# Editing a nanobody against a histidine kinase

The target is a histidine kinase from Sphingobacteriaceae, possibly a single domain of it.

Target sequence: MKPQGIHILIIDDDEINNFIAGKLIKKVQENTVVNTCLNGLDGINYVKSKIDSDDFPDIIFLDINMPVMNGWEFLDLYSDLTSKIKKEVTINMLSSSVYNEDIEKAKIYPSVNKFISKPLTIEKIQNLFDGLKITQ

Starting nanobody: EVQLVESGGGLVQPGGSLRLSCTASGMTLSKKFVGWYRQAPGNQRELAATITYWGSIYYADSVKGRFTISRDKNTVYLQMNSLKPEDTAVYYCHLLFASRSGDLVDYWGQGTQVTVSS

Co-folded model of the target and the binder:
Amino acid sequence: MKPQGIHILIIDDDEINNFIAGKLIKKVQENTVVNTCLNGLDGINYVKSKIDSDDFPDIIFLDINMPVMNGWEFLDLYSDLTSKIKKEVTINMLSSSVYNEDIEKAKIYPSVNKFISKPLTIEKIQNLFDGLKITQ
Amino acid sequence: EVQLVESGGGLVQPGGSLRLSCTASGMTLSKKFVGWYRQAPGNQRELAATITYWGSIYYADSVKGRFTISRDKNTVYLQMNSLKPEDTAVYYCHLLFASRSGDLVDYWGQGTQVTVSS
Repeated sequence: MKPQGIHILIIDDDEINNFIAGKLIKKVQENTVVNTCLNGLDGINYVKSKIDSDDFPDIIFLDINMPVMNGWEFLDLYSDLTSKIKKEVTINMLSSSVYNEDIEKAKIYPSVNKFISKPLTIEKIQNLFDGLKITQ
Repeated sequence: EVQLVESGGGLVQPGGSLRLSCTASGMTLSKKFVGWYRQAPGNQRELAATITYWGSIYYADSVKGRFTISRDKNTVYLQMNSLKPEDTAVYYCHLLFASRSGDLVDYWGQGTQVTVSS
């Protein structure tokens, strides 16, 4: 039972996309708390700030191309923090164009669940939640 | 002990140039996130430029086209051209990495003053 809801972090530099994605996530599963960061640096600082907290993210949506710190650089730092993370977390990569090189590169990061093409839609979110066995 | 030492600040006229350096003692910059922040009086510290260990570079809109960040093994540089009075600030070097123990660690330099005034 998750009395405080499923915590979701979106790390993506597109403010409009983040707002829309947050609304769609709530529509698919009301028992969610969605937070957003606009680059990998803000994302990794958010993760650090929550590392001992009950509201640490359960699910992360991670864009590849972002200013300041991109998704791959975030994953490198995140990978080094996993020994301190006390819950099961899945990272879902977001990309406007999915290249085979990116898919192969992601395989070295155990926390990465899958690639999802942008934009996030209700169908894509529902399919992800079904695969993670998240029910209303 | 690791220390970041900035140098190259000073007083310059509008339109002038300065080159800042930040040297890391006791470590190299490999696999570390390096950037320059600045803080004008009464303002919050803001990001000006970063360079990743992959070589990707970011500039804030306010400095894009005028500033150039670069680095070597233990020094990061900020070439500042076409300086304006609004560039007046204390400039800080920032280093970010994950330690071998799994902690996210950052170091800040003590800052170097840049003053652009006629």

All structures and binding outcomes here are computed predictions, not measurements.

## Design 1

Q: What does Gly102Asn, in the binder's CDR3 loop, do?

A: It is expected to hurt, so the starting nanobody remains the parent. A polar amide replaces flexible glycine, but neither version docks reliably, so contacts cannot explain the loss.

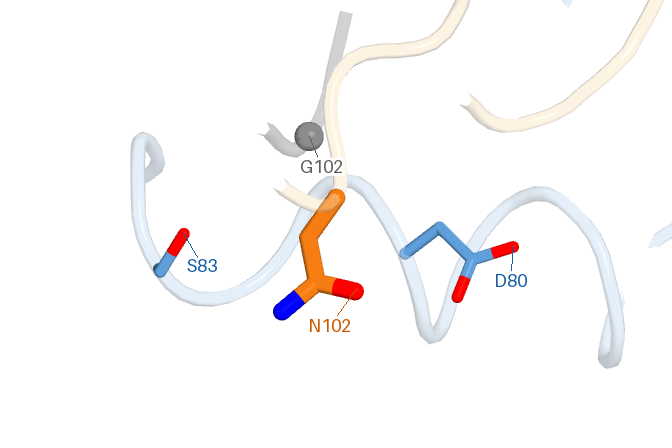
Gly102Asn with target Asp80 and Ser83, showing the old side chain in gray, the new in orange and target residues in blue. Dashes in these pictures mark polar contacts in a single prediction; the text counts only contacts that most of the models share.

## Design 2

Q: What about Trp54Tyr/His94Tyr, placing tyrosines in CDR2 and CDR3?

A: Predicted binding is stronger, and this becomes the parent. A defined pose appears where there was none. Tyr54 rests against target Glu73 and hydrogen-bonds to target Asp76, a natural partner for its hydroxyl, while Tyr94 grazes target Leu41 and Asn45. The edits arrive together, so neither takes sole credit.

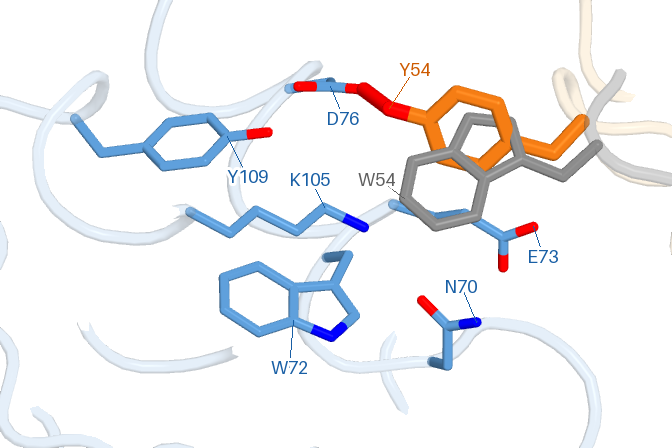
Trp54Tyr with target residues including Trp72, Glu73 and Asp76.

## Design 3

Q: How does Tyr53Leu/Gly102Arg, in CDR2 and CDR3, fare?

A: The pair is expected to help and is carried forward. Tyr53 lay against target Leu77, and Leu53 reaches both that residue and target Glu73. Where glycine only brushed the surface, Arg102 forms a salt bridge with target Asp80 and a hydrogen bond to the backbone of target Ser79. Binder Tyr94 also gains a hydrogen bond to target Asn45. Any of these could contribute.

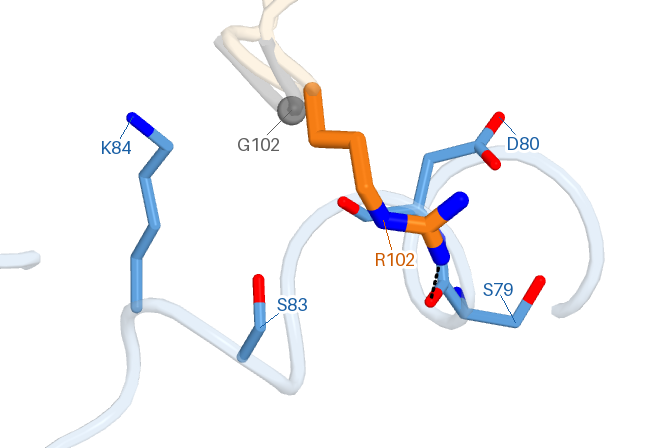
Gly102Arg with target Ser79, Asp80, Ser83 and Lys84.

## Design 4

Q: What follows from Leu96Val/Asp103Tyr, both in CDR3?

A: Predicted binding is far weaker, and the parent stays. Leu96 lightly touched a largely hydrophobic target patch including Leu41, Ile44 and Leu77, while Asp103 formed a salt bridge with target Lys84. With one shortened and the other made bulky and neutral, no reliable pose remains.

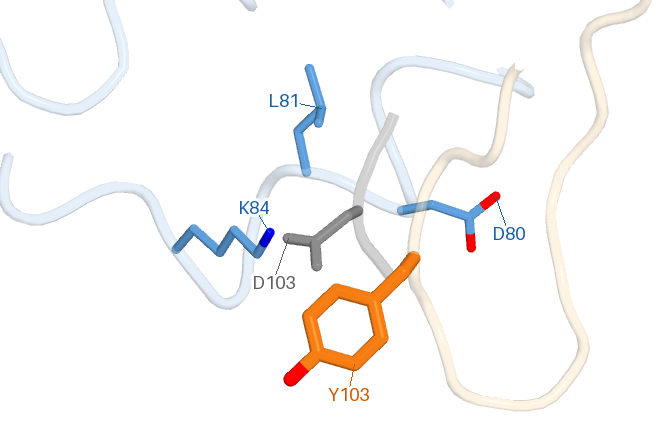
Asp103Tyr with target Asp80, Leu81 and Lys84.

## Design 5

Q: And Thr52Trp/Asp106Ser, in CDR2 and CDR3?

A: This is expected to hurt badly and is dropped. Thr52 hydrogen-bonded to target Glu73, and Asp106 paired with the opposite charge of target Lys48. The variant cannot be placed with confidence, perhaps through crowding by tryptophan, loss of the salt bridge, or both.

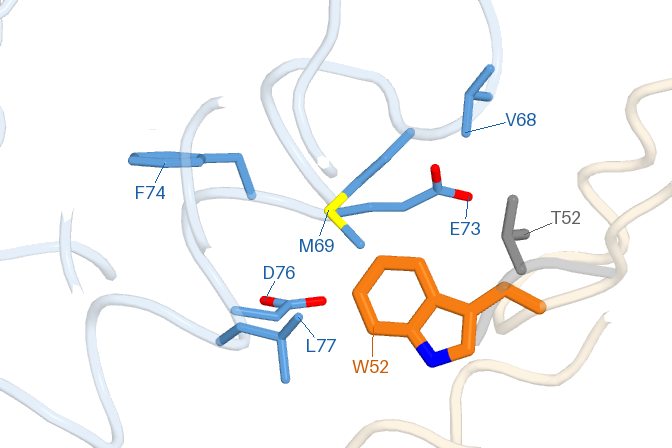
Thr52Trp with target residues including Val68, Met69 and Glu73.

## Design 6

Q: What happens with Arg102Asn alone, in CDR3?

A: Predicted binding is about the same, and the parent keeps arginine. Asparagine gives up the bonds to target Ser79 and Asp80 and merely skims that helix. Those bonds seem dispensable, possibly because water competes well for exposed polar groups.

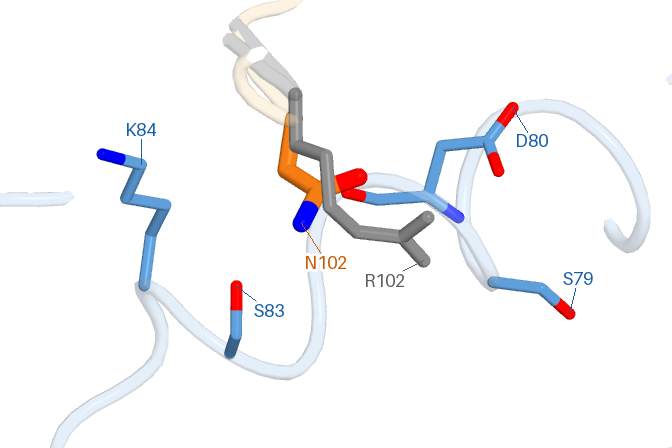
Arg102Asn with target Ser79, Asp80, Ser83 and Lys84.

## Design 7

Q: How does CDR3 respond to Leu96Tyr/Asp103Leu?

A: Predicted binding is much weaker, so neither edit is kept. A large ring replaces the leucine near target Ile44 and Leu77, and Leu103 cannot form a salt bridge with target Lys84. No dependable pose survives to show which matters more.

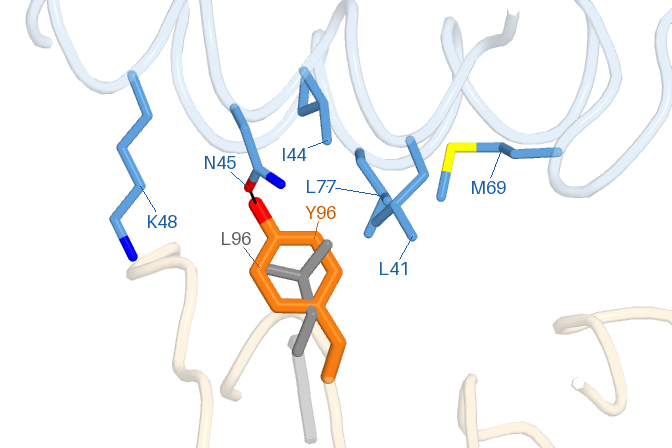
Leu96Tyr with target residues including Leu41, Ile44 and Leu77.

## Design 8

Q: What if Tyr54Trp/Tyr94His restores two starting residues?

A: The reversal is expected to hurt greatly, and the tyrosines stay. In the parent, Tyr54 lies against target Trp72 and Glu73 and hydrogen-bonds to target Asp76, while Tyr94 bonds to target Asn45. Without them docking becomes uncertain again, which supports the pair without separating its members.

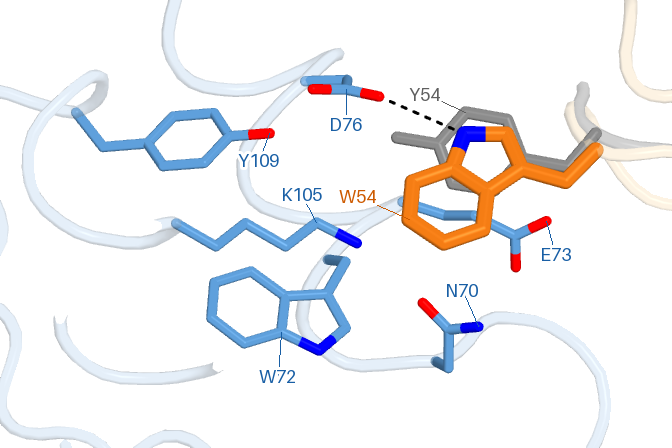
Tyr54Trp with target residues including Trp72, Glu73 and Asp76.

## Design 9

Q: Where does Leu96Ala/Asp103Pro, in CDR3, lead?

A: To far weaker predicted binding, so the parent stands. Alanine has less reach toward the target's hydrophobic patch, while proline removes the charge facing target Lys84 and constrains the loop. Either could explain the lack of a settled pose.

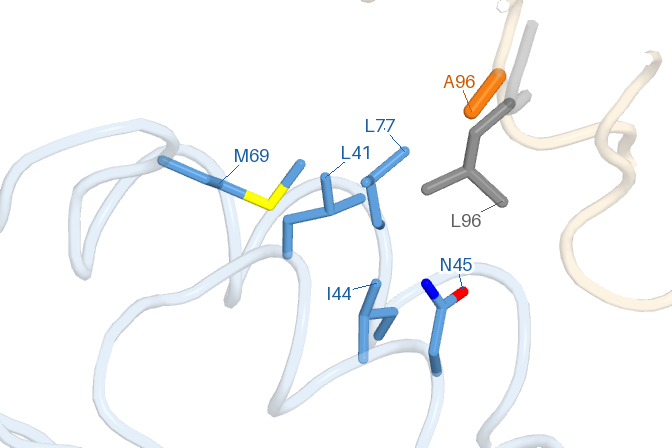
Leu96Ala with target Leu41, Ile44, Asn45, Met69 and Leu77.

## Design 10

Q: What does Leu104Phe do in CDR3?

A: It is expected to hurt severely and is discarded. Leu104 nestles among target Ile44, Lys48, Leu77 and Leu81, its backbone hydrogen-bonded to that lysine. Phenylalanine is also hydrophobic but yields no trustworthy pose, suggesting that its ring does not fit.

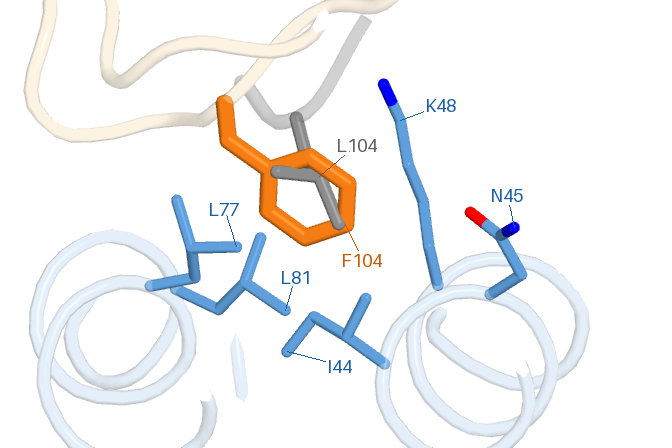
Leu104Phe with target Ile44, Asn45, Lys48, Leu77 and Leu81.

## Design 11

Q: And Leu104Ser, at the same position?

A: Predicted binding is again far weaker, and leucine stays. Docking is unreliable, probably because small, polar serine cannot cover target Ile44, Leu77 and Leu81. Taken with phenylalanine, this suggests a need for both hydrophobicity and a matching shape.

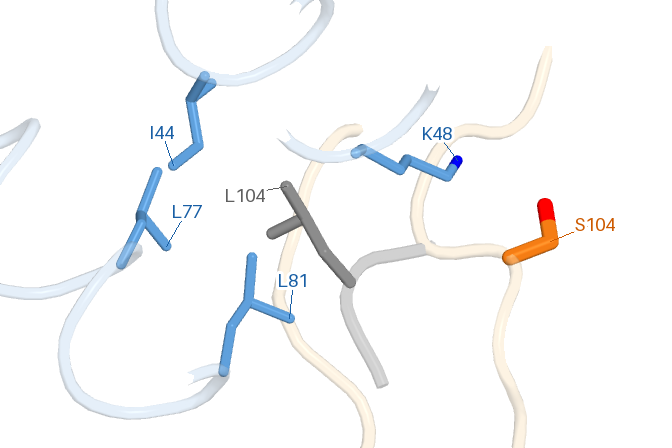
Leu104Ser laid onto the parent's pose, with target Ile44, Lys48, Leu77 and Leu81.

## Design 12

Q: What comes of Ala98Ser/Asp103Ala, in CDR3?

A: Predicted binding hardly changes, and the parent is retained. Ser98 keeps alanine's contact with target Asp80 and adds a hydrogen bond to it, while binder Arg102 loses its salt bridge there. Ala103 only grazes target Lys84.

The salt bridge from Asp103 can therefore go, at least alongside Ser98. That points toward Leu96 in designs 4, 7 and 9, although serine may compensate here, and alanine may be gentler than the other replacements at 103.

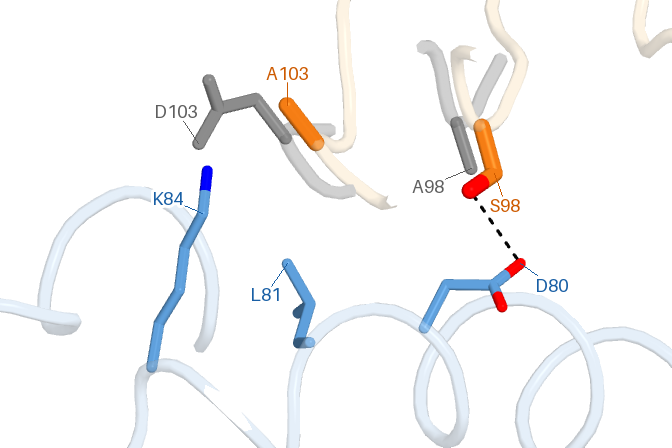
Ala98Ser/Asp103Ala with target Asp80, Leu81 and Lys84.

## Design 13

Q: What is the effect of Thr52Ser, which removes a methyl group from CDR2?

A: Predicted binding is far stronger, making this the new parent. Serine keeps the hydrogen bond to target Glu73 without pressing against it as threonine did, and the backbone of binder Leu53 gains a bond to the same glutamate. Losing the methyl plausibly lets the loop seat better. The gain comes even though binder Tyr94 loses its bond to target Asn45.

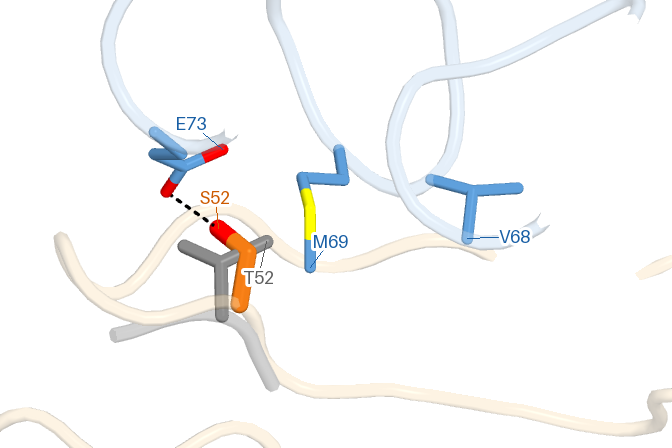
Thr52Ser with target Val68, Met69 and Glu73.

## Design 14

Q: How about Ser56Asn/Arg102Asn, in CDR2 and CDR3?

A: The pair is expected to make little difference and is not adopted. Ser56 had no lasting contact, and Asn56 only brushes target Asn70 and Glu73. Arg102 touches the target only lightly in this parent, whereas Asn102 settles against target Asp80. Binder Tyr54 adds a hydrogen bond to the backbone of target Trp72, without evident net benefit.

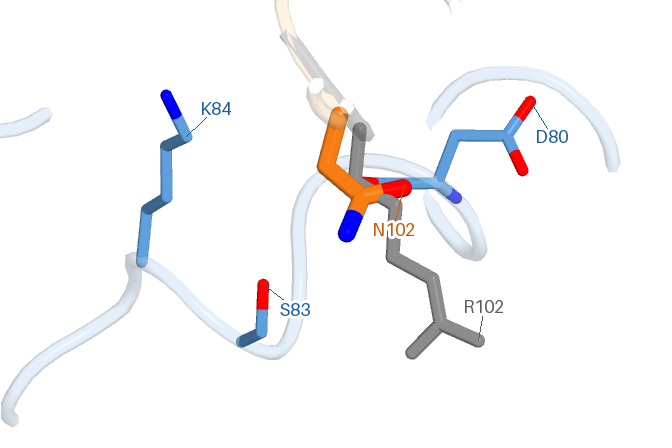
Arg102Asn with target Asp80, Ser83 and Lys84.

## Design 15

Q: What does Tyr94Arg/Ala98Leu bring to CDR3?

A: Much weaker predicted binding, so the parent stays. Where tyrosine made only light contact, Arg94 hydrogen-bonds to target Asn45 but puts positive charge near target Lys48. Leu98 meets target Asp80, as alanine did. Binder Leu96 gains contact with target Leu77, yet binder Leu104 loses its packing against target Ile44 and its backbone bond to target Lys48. Charge repulsion or added bulk may displace the loop.

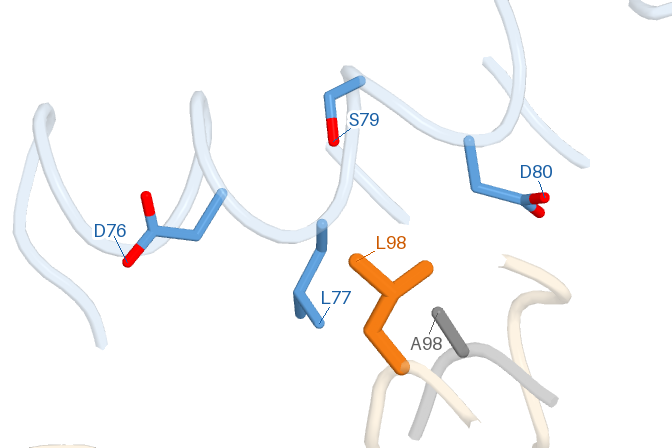
Ala98Leu with target Asp76, Leu77, Ser79 and Asp80.

## Design 16

Q: How does Tyr94Pro/Ser101Gln, also in CDR3, turn out?

A: It is expected to hurt a great deal and is set aside. The light contacts of Tyr94 with target Leu41 and Asn45, and of Ser101 with target Lys84, disappear. Binder Phe97 now leans on target Leu77, but binder Tyr54 loses its backbone bond to target Glu73, and binder Ala98 its packing against target Asp80. Such scattered changes suggest a shifted pose, perhaps because proline distorts the base of the loop.

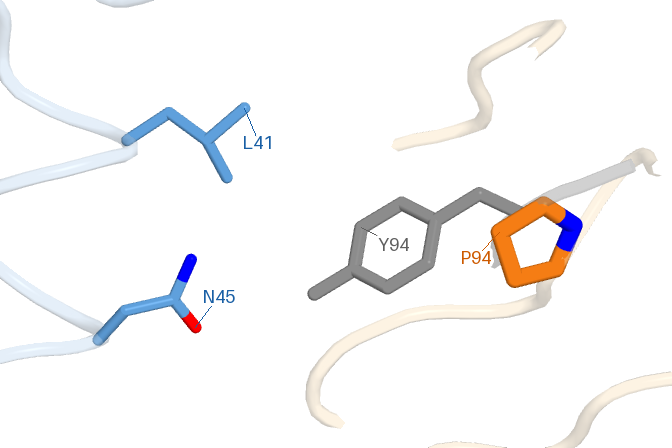
Tyr94Pro with target Leu41 and Asn45.

## What this target wants

The best design is design 13, carrying Thr52Ser/Tyr53Leu/Trp54Tyr/His94Tyr/Gly102Arg. Its predicted binding is far stronger than the starting nanobody's, and its interface is modelled with confidence.

Final nanobody: EVQLVESGGGLVQPGGSLRLSCTASGMTLSKKFVGWYRQAPGNQRELAATISLYGSIYYADSVKGRFTISRDKNTVYLQMNSLKPEDTAVYYCYLLFASRSRDLVDYWGQGTQVTVSS

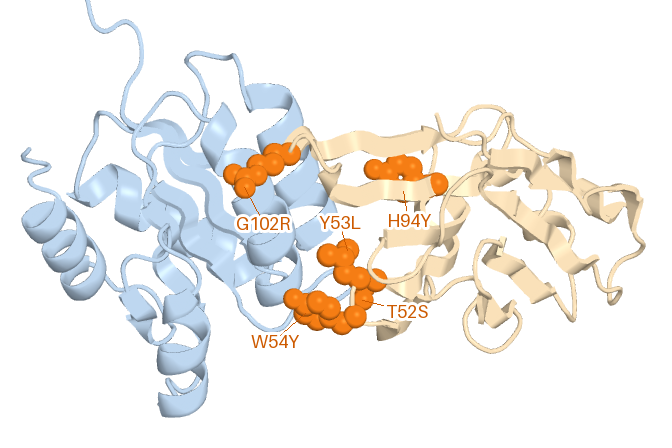
The final complex, with the target pale blue, the binder pale orange and side chains that differ from the start as orange spheres.

The predictions favor a CDR2 fitted around target Glu73: a small hydroxyl side chain at 52, leucine at 53 against target Leu77, and tyrosine at 54 reaching target Asp76. Of these, only Ser52 is tested alone. Binder Phe33 in CDR1, Leu47 in the framework and Tyr58 in CDR2, all unedited, cover the hydrophobic surface around target Val68.

In CDR3, they favor leucine at 104, between target Ile44 and Leu77. Paired edits also support keeping Tyr94, Leu96 and a small residue at 98 beside target Asp80. Binder Asp103 pairs with target Lys84 but can give way to alanine alongside Ser98, and position 102 accepts arginine or asparagine.

The predictions disfavor phenylalanine or serine at binder position 104 and, less certainly because the edits are paired, bulk at 52 or 98 and arginine or proline at 94. Overall, they appear to reward close fit more than extra polar bonds at the edge of the interface.